The binder covers a patch of its target, a bacterial peptidase C39-like domain-containing protein, where a helix, nearby loops and strands present aromatic rings among polar and charged side chains. The binder is a 94-residue helical minibinder. All structures and binding outcomes here are computed, and none has been tested by experiment.

Target sequence: MDKWIKYNPNPKERRVGDCAIRACCKATGRTWNEVFDDLVQIAYRQKDVLSANKVWGEYLADNGYVRYEPDYPMDVYKFCCNFPHGTYVLGLDGHVVTVVDGRFYDTWDSSGKSVIYFWERG

Starting binder: GLSPAEREAEGERLFTQFAWRAGYPFRAYEAAGRFDEGFRREIRAVAEKHGRRWSPEELDLVIEYLRRRRDAEPRKAELYAALVEFFEAVRARR

This is the structural model for those sequences.
Amino acid sequence: MDKWIKYNPNPKERRVGDCAIRACCKATGRTWNEVFDDLVQIAYRQKDVLSANKVWGEYLADNGYVRYEPDYPMDVYKFCCNFPHGTYVLGLDGHVVTVVDGRFYDTWDSSGKSVIYFWERG
Amino acid sequence: GLSPAEREAEGERLFTQFAWRAGYPFRAYEAAGRFDEGFRREIRAVAEKHGRRWSPEELDLVIEYLRRRRDAEPRKAELYAALVEFFEAVRARR
């Protein structure tokens, strides 16, 4: 069963390295511009880039998400199968994606990417 | 309700969610290769923390699943028995 939902909140529909903004848009329901502005403020204070785990992680924590660090093998597909309800943001190797009710929202089929940790909406 | 097969599948899924959230106790268990009192205390804390997330019905499904795992896997029987005990305690408070 297909778990992928095509999703690109970029207002110009650009295919760029904005996965952190994209995932946070889906996780919060806010626009790309609003998420960008909030992430920039955090990134500026931390002196890091918007795609840095600590930058968008702080954003998620501020928005009520709680982080978990599983150490069992899992990919995005398996996560979706085992978490059919709720909203989660998955930290992947070099990528980030939001899952809602067992489906992941991304510009490409990232179902085979390994999940390193995840955030759950509190 | 659920058929016996559906109950087992749901219990497994719920336990998988617990295990993925709890990560640390299973990692420590696998690394140590034994079930000692320190590990038992950690597992109790994790089981109580995450077991509160489940409804009484969900707890029943997980406990049923863990009883079968305990009986089927002698190598991990102490771990599964402890989890059954701890989730039963959570269930009793509900």
């Amino acid at each position: 069963m297909d778990k992928w939902i095509k999703y690109n909140p970029n207002p110009k529909e650009r295919r760029v390295g904005d996965c952190a903004i994209r995932a946070c848009c889906k996780a919060t329901g806010r626009t790309w511009n609003e998420v960008f502005d909030d992430l920039v403020q955090i990134a500026y204070r931390q002196k890091d880039v918007l795609s840095a785990n600590k930058v968008w992680g702080e954003y998620l924590a501020d928005n009520g998400y709680v982080r978990y660090e599983p150490d069992y093998p899992m990919d995005v597909y398996k996560f979706c199968c085992n978490f059919p309800h709720g909203t989660y943001v998955l930290g992947l190797d070099g990528h980030v994606v939001t899952v809602v009710d067992g489906r992941f929202y991304d510009t490409w089929d990232s179902s085979g990417k390994s999940v390193i940790y995840f955030w759950e909406r509190g | 309700g659920l058929s016996p097969a559906e109950r087992e599948a749901e219990g497994e899924r719920l336990f998988t969610q617990f295990a993925w959230r709890a990560g640390y106790p299973f990692r420590a268990y696998e690394a140590a290769g034994r079930f000692d009192e320190g590990f038992r205390r950690e597992i109790r804390a994790v089981a109580e923390k995450h077991g509160r997330r489940w409804s009484p019905e969900e707890l029943d499904l997980v406990i049923e699943y863990l009883r079968r795992r305990r009986d089927a896997e002698p190598r991990k029987a102490e771990l599964y028995a402890a989890l059954v005990e701890f989730f039963e305690a959570v269930r009793a408070r509900r």

Each variant edits the parent, meaning the best design so far, and is compared with it. Edited residues always belong to the binder.

## Variant 1

Arg13, in the binder's first helix, rests against the target's Asn82 and Pro84, while loop residue Gly23 grazes its Glu69 and Asp71. Does changing Arg13 to Tyr and Gly23 to Ile cost any binding?

Prediction: Yes, much of it is lost. The binder has no reliable placement, so its new contacts are unknown. A rigid ring may replace flexible arginine poorly, or branched isoleucine may strain the loop. The starting design remains the parent.

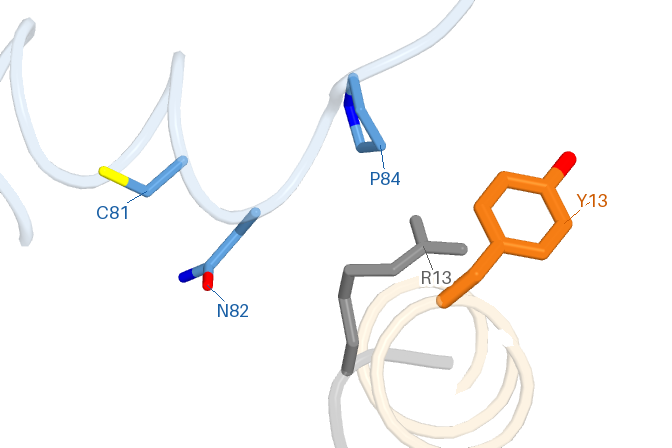
Arg13 to Tyr near the target's Cys81, Asn82 and Pro84, with the old side chain gray, the new one orange and target residues blue. Only one of the repeated predictions is pictured each time, with dashes for its possible hydrogen bonds; the text goes by what most predictions agree on, which may be fewer bonds.

## Variant 2

Ala19, in the first helix, lies against the target's Tyr72, which Phe26 in the second helix only brushes. Would Ala19 to Gln with Phe26 to Met damage the interface?

Prediction: No, binding likely benefits. Gln19 keeps the Tyr72 contact, Met26 makes no lasting target contact, and the binder's Glu30 gains a hydrogen bond to Tyr72. The pair may let that tyrosine settle beside a polar partner, though neither edit can be credited alone. This becomes the parent.

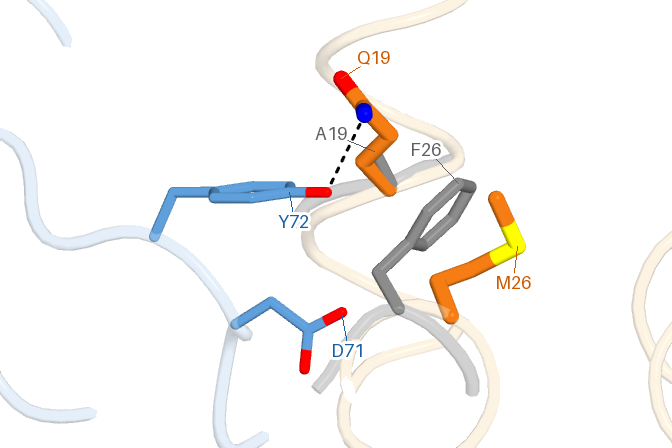
Ala19 to Gln and Phe26 to Met, with the target's Asp71 and Tyr72.

## Variant 3

Gln17, in the first helix, hydrogen-bonds to the backbone of the target's Asn82 and leans on Phe83. Gly23 skims the target's acidic loop. How does affinity respond to Gln17 to Arg with Gly23 to Met?

Prediction: Predicted affinity falls sharply, and no dependable bound arrangement emerges. Arginine may be too long to reproduce glutamine's hydrogen bond, and methionine may crowd the loop. The parent stays.

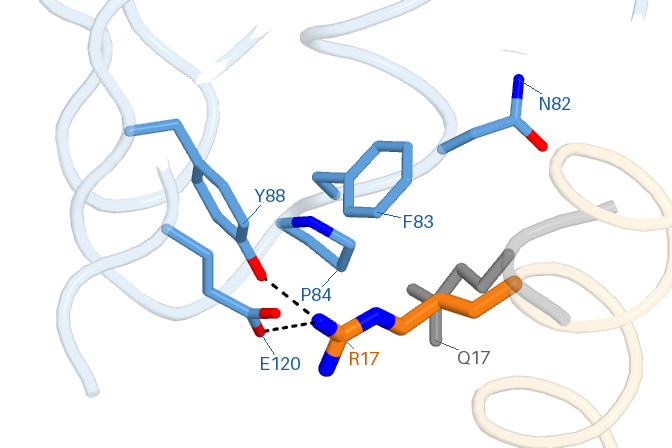
Gln17 to Arg, with the target's Asn82, Phe83, Pro84, Tyr88 and Glu120.

## Variant 4

Thr16, in the first helix, touches the target's Asn82, while Met26 has no regular partner on the target. Can I order Thr16 to His with Met26 to Leu without worrying about losing binding?

Prediction: No, binding likely drops steeply. Yet His16 forms a hydrogen bond to Asn82, and Leu26 lightly touches Tyr72. These contacts do not explain the loss, a reminder that an added hydrogen bond need not improve a design. Both edits are dropped.

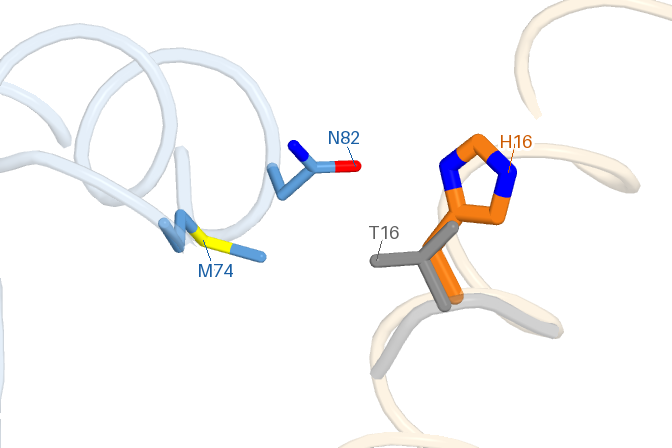
Thr16 to His, with the target's Met74 and Asn82.

## Variant 5

Trp20, in the first helix, nestles among the target's Pro70, Tyr72, Met74, Phe79 and Phe83. Tyr24, in the second, hydrogen-bonds through its backbone to the target's Asp71. Is Trp20 to His with Tyr24 to Arg likely to make the binder stickier?

Prediction: No, likely far less sticky. His20 occupies the same pocket and reaches Phe118 but loses Phe79, while Arg24 only grazes Asp71, without the backbone bond. The smaller, more polar ring probably fills this greasy pocket less well, and the lost bond may add to the cost. The parent is kept.

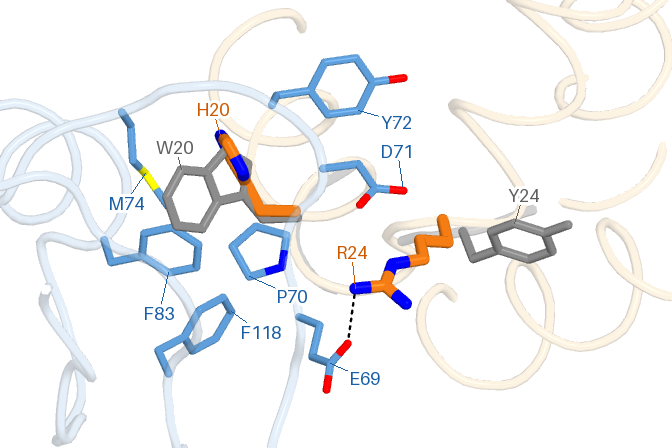
Trp20 to His and Tyr24 to Arg, with target residues including Asp71, Tyr72, Met74, Phe83 and Phe118.

## Variant 6

Gln19 rests on the target's Tyr72, and Arg27, in the second helix, forms a salt bridge with its Asp71. Would Gln19 to Leu with Arg27 to Gly tighten or loosen the grip?

Prediction: Likely loosen it. Leu19 still meets Tyr72, and the binder's Met26 now does too, but Gly27 cannot make the salt bridge, and Glu30 loses its hydrogen bond to Tyr72. Nonpolar contact apparently fails to replace these polar links, and glycine may also weaken the helix. Neither edit is retained.

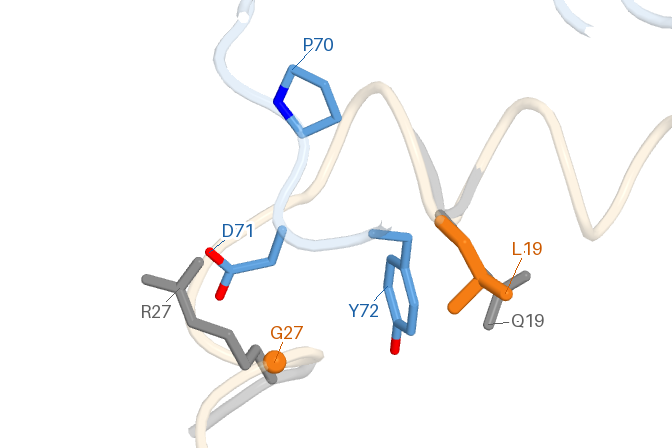
Arg27 to Gly and Gln19 to Leu, with the target's Pro70, Asp71 and Tyr72.

## Variant 7

Gln17 bonds to the target's Asn82 backbone, and Arg27 pairs with its Asp71. Is there a binding cost to Gln17 to Met with Arg27 to Lys?

Prediction: Yes, a large one, and the binder's position becomes uncertain. Methionine resembles glutamine in size but lacks its hydrogen-bonding amide. Lysine keeps the charge, though it may not match arginine's geometry. The parent stands.

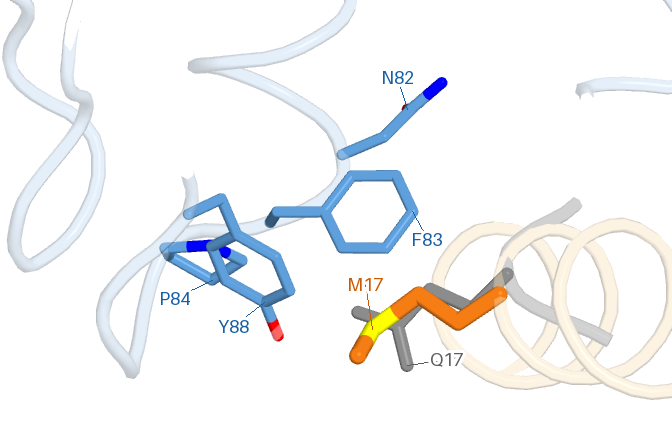
Gln17 to Met, with the target's Asn82, Phe83, Pro84 and Tyr88.

## Variant 8

Gln17 and Trp20 both touch the target's Phe83, with Trp20 extending toward Tyr72 and Met74. Could you tell me whether Gln17 to Ile with Trp20 to Ser harms the interface?

Prediction: Yes, binding likely suffers badly. No convincing complex forms. Serine would leave the hydrophobic pocket largely empty, and isoleucine offers no side-chain hydrogen bond. The variant is set aside.

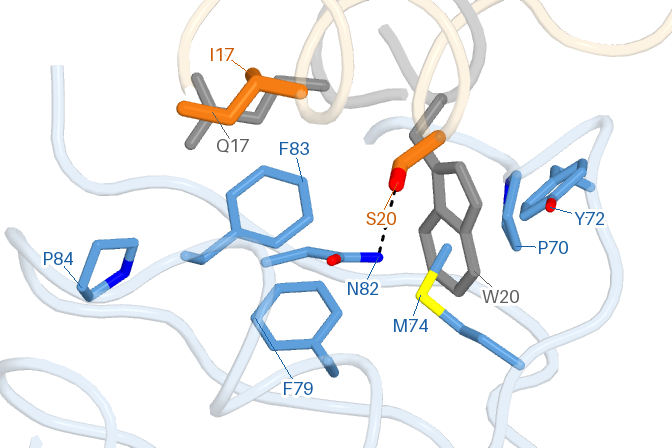
Trp20 to Ser and Gln17 to Ile, with target residues including Tyr72, Met74, Asn82 and Phe83.

## Variant 9

In this parent, Arg13 hydrogen-bonds to the target's Asn82 backbone and touches Pro84, while Gly23 lies near its Glu69 and Asp71. What happens to affinity with Arg13 to Glu and Gly23 to Glu?

Prediction: Predicted affinity plunges, with no trustworthy placement. Glu13 cannot donate arginine's hydrogen bond, and Glu23 would bring bulk and negative charge to an already acidic loop. Either could be responsible. The parent is unchanged.

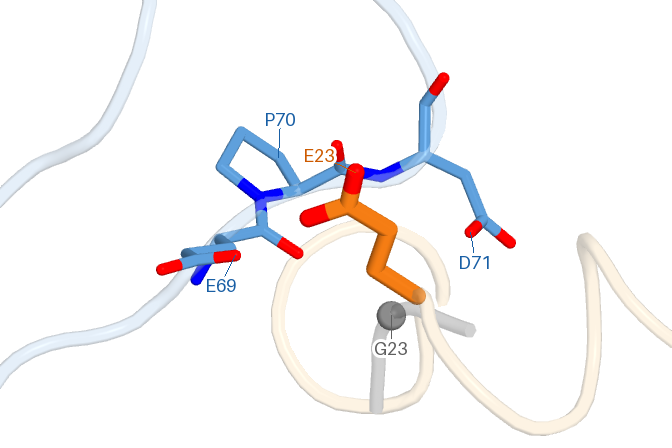
Gly23 to Glu, laid onto the parent's pose beside the target's Glu69, Pro70 and Asp71.

## Variant 10

Gln17's side chain bonds to the target's Asn82 backbone, and Tyr24's backbone bonds to its Asp71. Is Gln17 to Met with Tyr24 to Ser safe to order?

Prediction: No, binding likely drops a long way, and the docking is unresolved. Met17 has now fared badly with different partners, which casts suspicion on the missing amide without isolating it. The parent carries on.

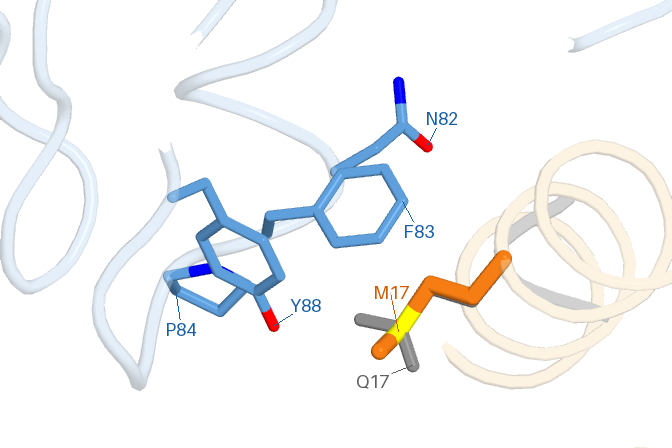
Gln17 to Met, shown against the target's Asn82, Phe83, Pro84 and Tyr88.

## Variant 11

Thr16 sits against the target's Asn82, one helical turn from Trp20 in the hydrophobic pocket. Should Thr16 to His with Trp20 to His make the binder stickier?

Prediction: No, likely much less sticky. Each histidine appeared earlier in a poorer variant that still docked, but together they leave no clear binding mode. An underfilled pocket and extra bulk beside it may compound each other. Both are discarded.

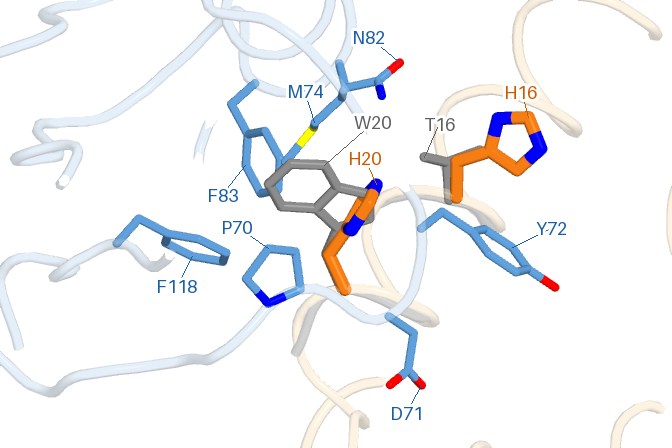
Trp20 to His and Thr16 to His, with target residues including Tyr72, Met74, Asn82 and Phe83.

## Variant 12

Arg13 and Gln17 both hydrogen-bond to the target's Asn82 backbone. Would the grip tighten or loosen with Arg13 to Lys and Gln17 to Ala?

Prediction: It likely loosens greatly, and the binder finds no definite seat. Alanine removes glutamine's bond, and keeping a positive charge at position 13 evidently does not make up for the changes. The parent remains.

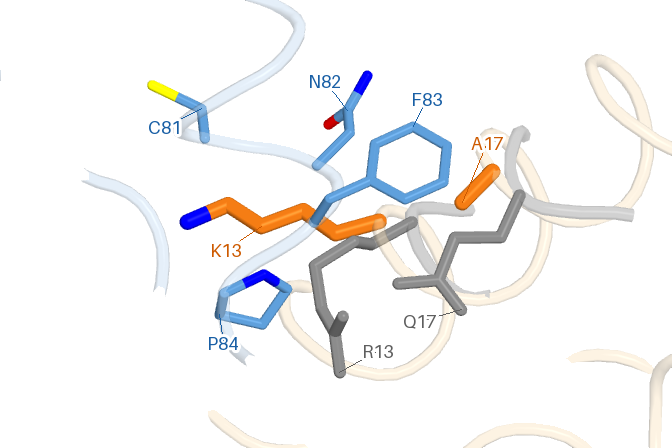
Gln17 to Ala and Arg13 to Lys, with the target's Cys81, Asn82, Phe83 and Pro84.

## Variant 13

Arg21, in the first helix, lies on the target's Tyr68, hydrogen-bonds to Tyr88 and forms a salt bridge with Glu120. Gln17 engages the target's Asn82 and Phe83. Do Gln17 to Leu and Arg21 to Trp cost any binding?

Prediction: Yes, the expected loss is severe, and the complex is poorly defined. These hydrophobic replacements give up both an amide and a positive charge, probably leaving polar target groups without partners. Neither goes forward.

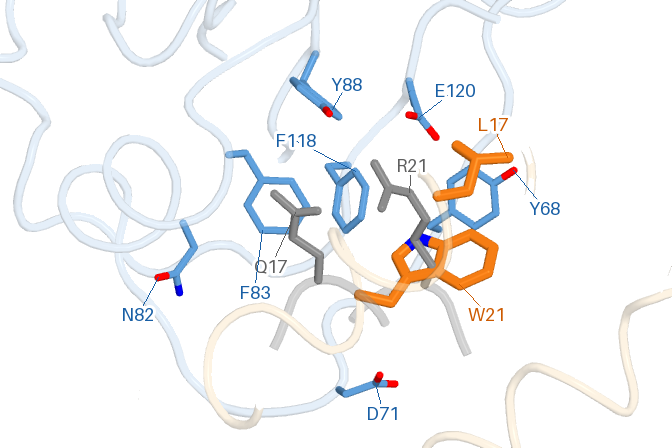
Arg21 to Trp and Gln17 to Leu, with target residues including Tyr68, Asn82, Tyr88 and Glu120.

## Variant 14

Arg21 contacts the target's Tyr68, Tyr88 and Glu120, while His50, in the third helix, just brushes Tyr68. Would Arg21 to Lys with His50 to Leu damage the interface?

Prediction: No, it likely benefits binding. Lys21 loses the Tyr88 bond but keeps the Tyr68 contact and Glu120 salt bridge. Leu50 has no persistent target contact. The binder's Lys49 now hydrogen-bonds to Tyr68, and its Arg53 settles against Glu120 and bonds to the target's Arg121 backbone. Together the edits may let the third helix sit more snugly. This becomes the parent.

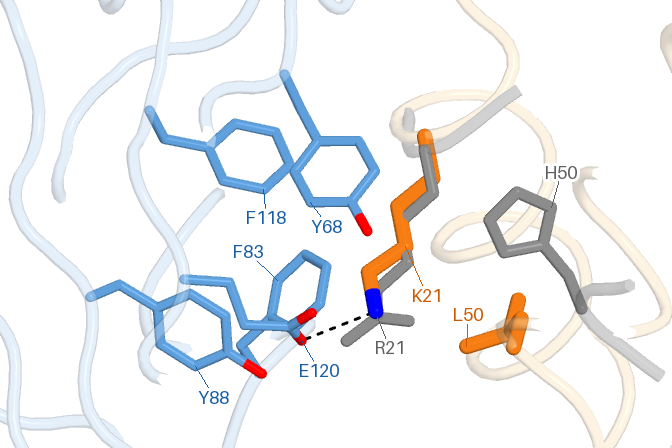
Arg21 to Lys and His50 to Leu, with the target's Tyr68, Phe83, Tyr88, Phe118 and Glu120.

## Variant 15

Gln19 touches the target's Tyr72, and Trp20 fills the adjoining pocket, here also reaching Lys78 and Asn82. How do Gln19 to Arg and Trp20 to Glu affect affinity?

Prediction: Predicted affinity falls dramatically, with no credible bound structure. Burying glutamate among hydrophobic residues is probably costly, and Arg19's effect cannot be separated from it. The new parent stays.

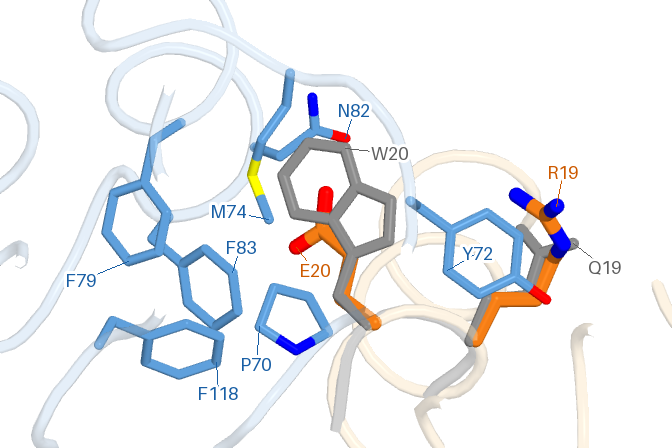
Trp20 to Glu and Gln19 to Arg, laid onto the parent's pose near the target's Tyr72, Met74, Phe79 and Phe83.

## Variant 16

Thr16 touches the target's Asn82, and Gly23 skims its loop from Glu69 to Tyr72. Can I order Thr16 to His with Gly23 to Phe and keep binding?

Prediction: No, binding likely declines sharply, and the binder's location is in doubt. Glycine's light contacts may reflect a close approach with no room for a side chain, though His16 also appears only in much poorer variants. The parent is retained.

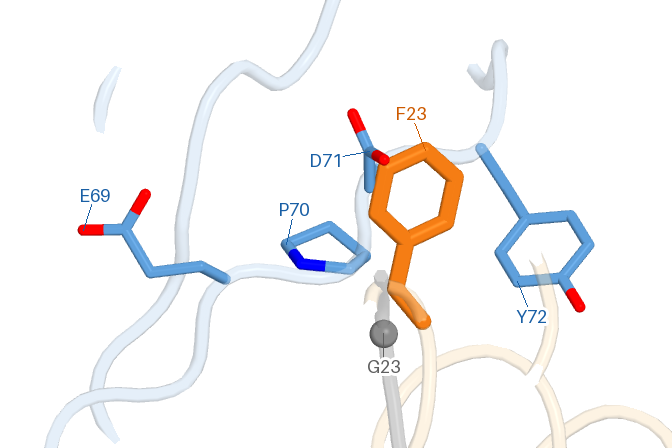
Gly23 to Phe, laid onto the parent's pose beside the target's Glu69, Pro70, Asp71 and Tyr72.

## Variant 17

Arg13 and Gln17 share the target's Asn82 backbone as a partner and touch its Pro84 and Phe83, respectively. Is Arg13 to Leu with Gln17 to Asn likely to be stickier?

Prediction: No, likely far less sticky, with no settled orientation. Leucine has no side-chain hydrogen-bond donor, and asparagine's amide may fall short of the backbone that glutamine reaches. The parent holds.

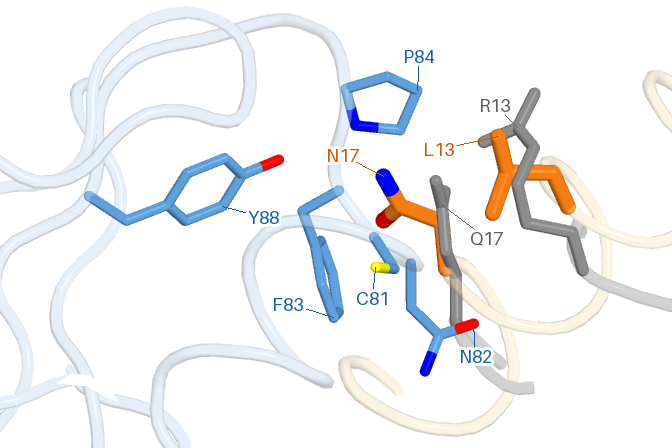
Arg13 to Leu and Gln17 to Asn, with the target's Cys81, Asn82, Phe83, Pro84 and Tyr88.

## What the predictions favor

The best design is variant 14, carrying Ala19 to Gln, Arg21 to Lys, Phe26 to Met and His50 to Leu. Its interface is confidently modelled and predicted to be far better than the starting one.

Final binder: GLSPAEREAEGERLFTQFQWKAGYPMRAYEAAGRFDEGFRREIRAVAEKLGRRWSPEELDLVIEYLRRRRDAEPRKAELYAALVEFFEAVRARR

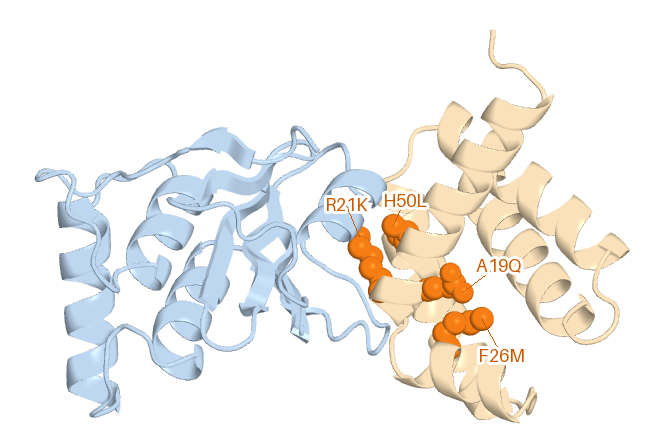
The final complex, with the target pale blue, the binder pale orange and side chains that differ from the start as orange spheres.

The predictions favor a large aromatic, Trp20, in the target's pocket of Pro70, Tyr72, Met74, Phe79 and Phe83. Beside it, they favor long hydrogen-bond donors, Arg13 and Gln17, reaching the target's Asn82 backbone, with compact Thr16 alongside.

Around this core, the target's acids take positive partners: Arg27 for Asp71, and Lys21 and Arg53 for Glu120. Its tyrosines take polar neighbors, with Gln19 and Glu30 at Tyr72 and Lys49 at Tyr68. Gly23 and Tyr24 seem best left in place beside the acidic loop. Met26 and Leu50 make no lasting target contact, so any benefit from them is probably indirect.

Because edits came in pairs, each single-position preference is an inference. With that caution, the predictions argue against a smaller or charged residue at binder position 20, replacing Arg13 or Gln17, histidine at 16, any side chain at 23, and removing the positive charge at 21 or 27.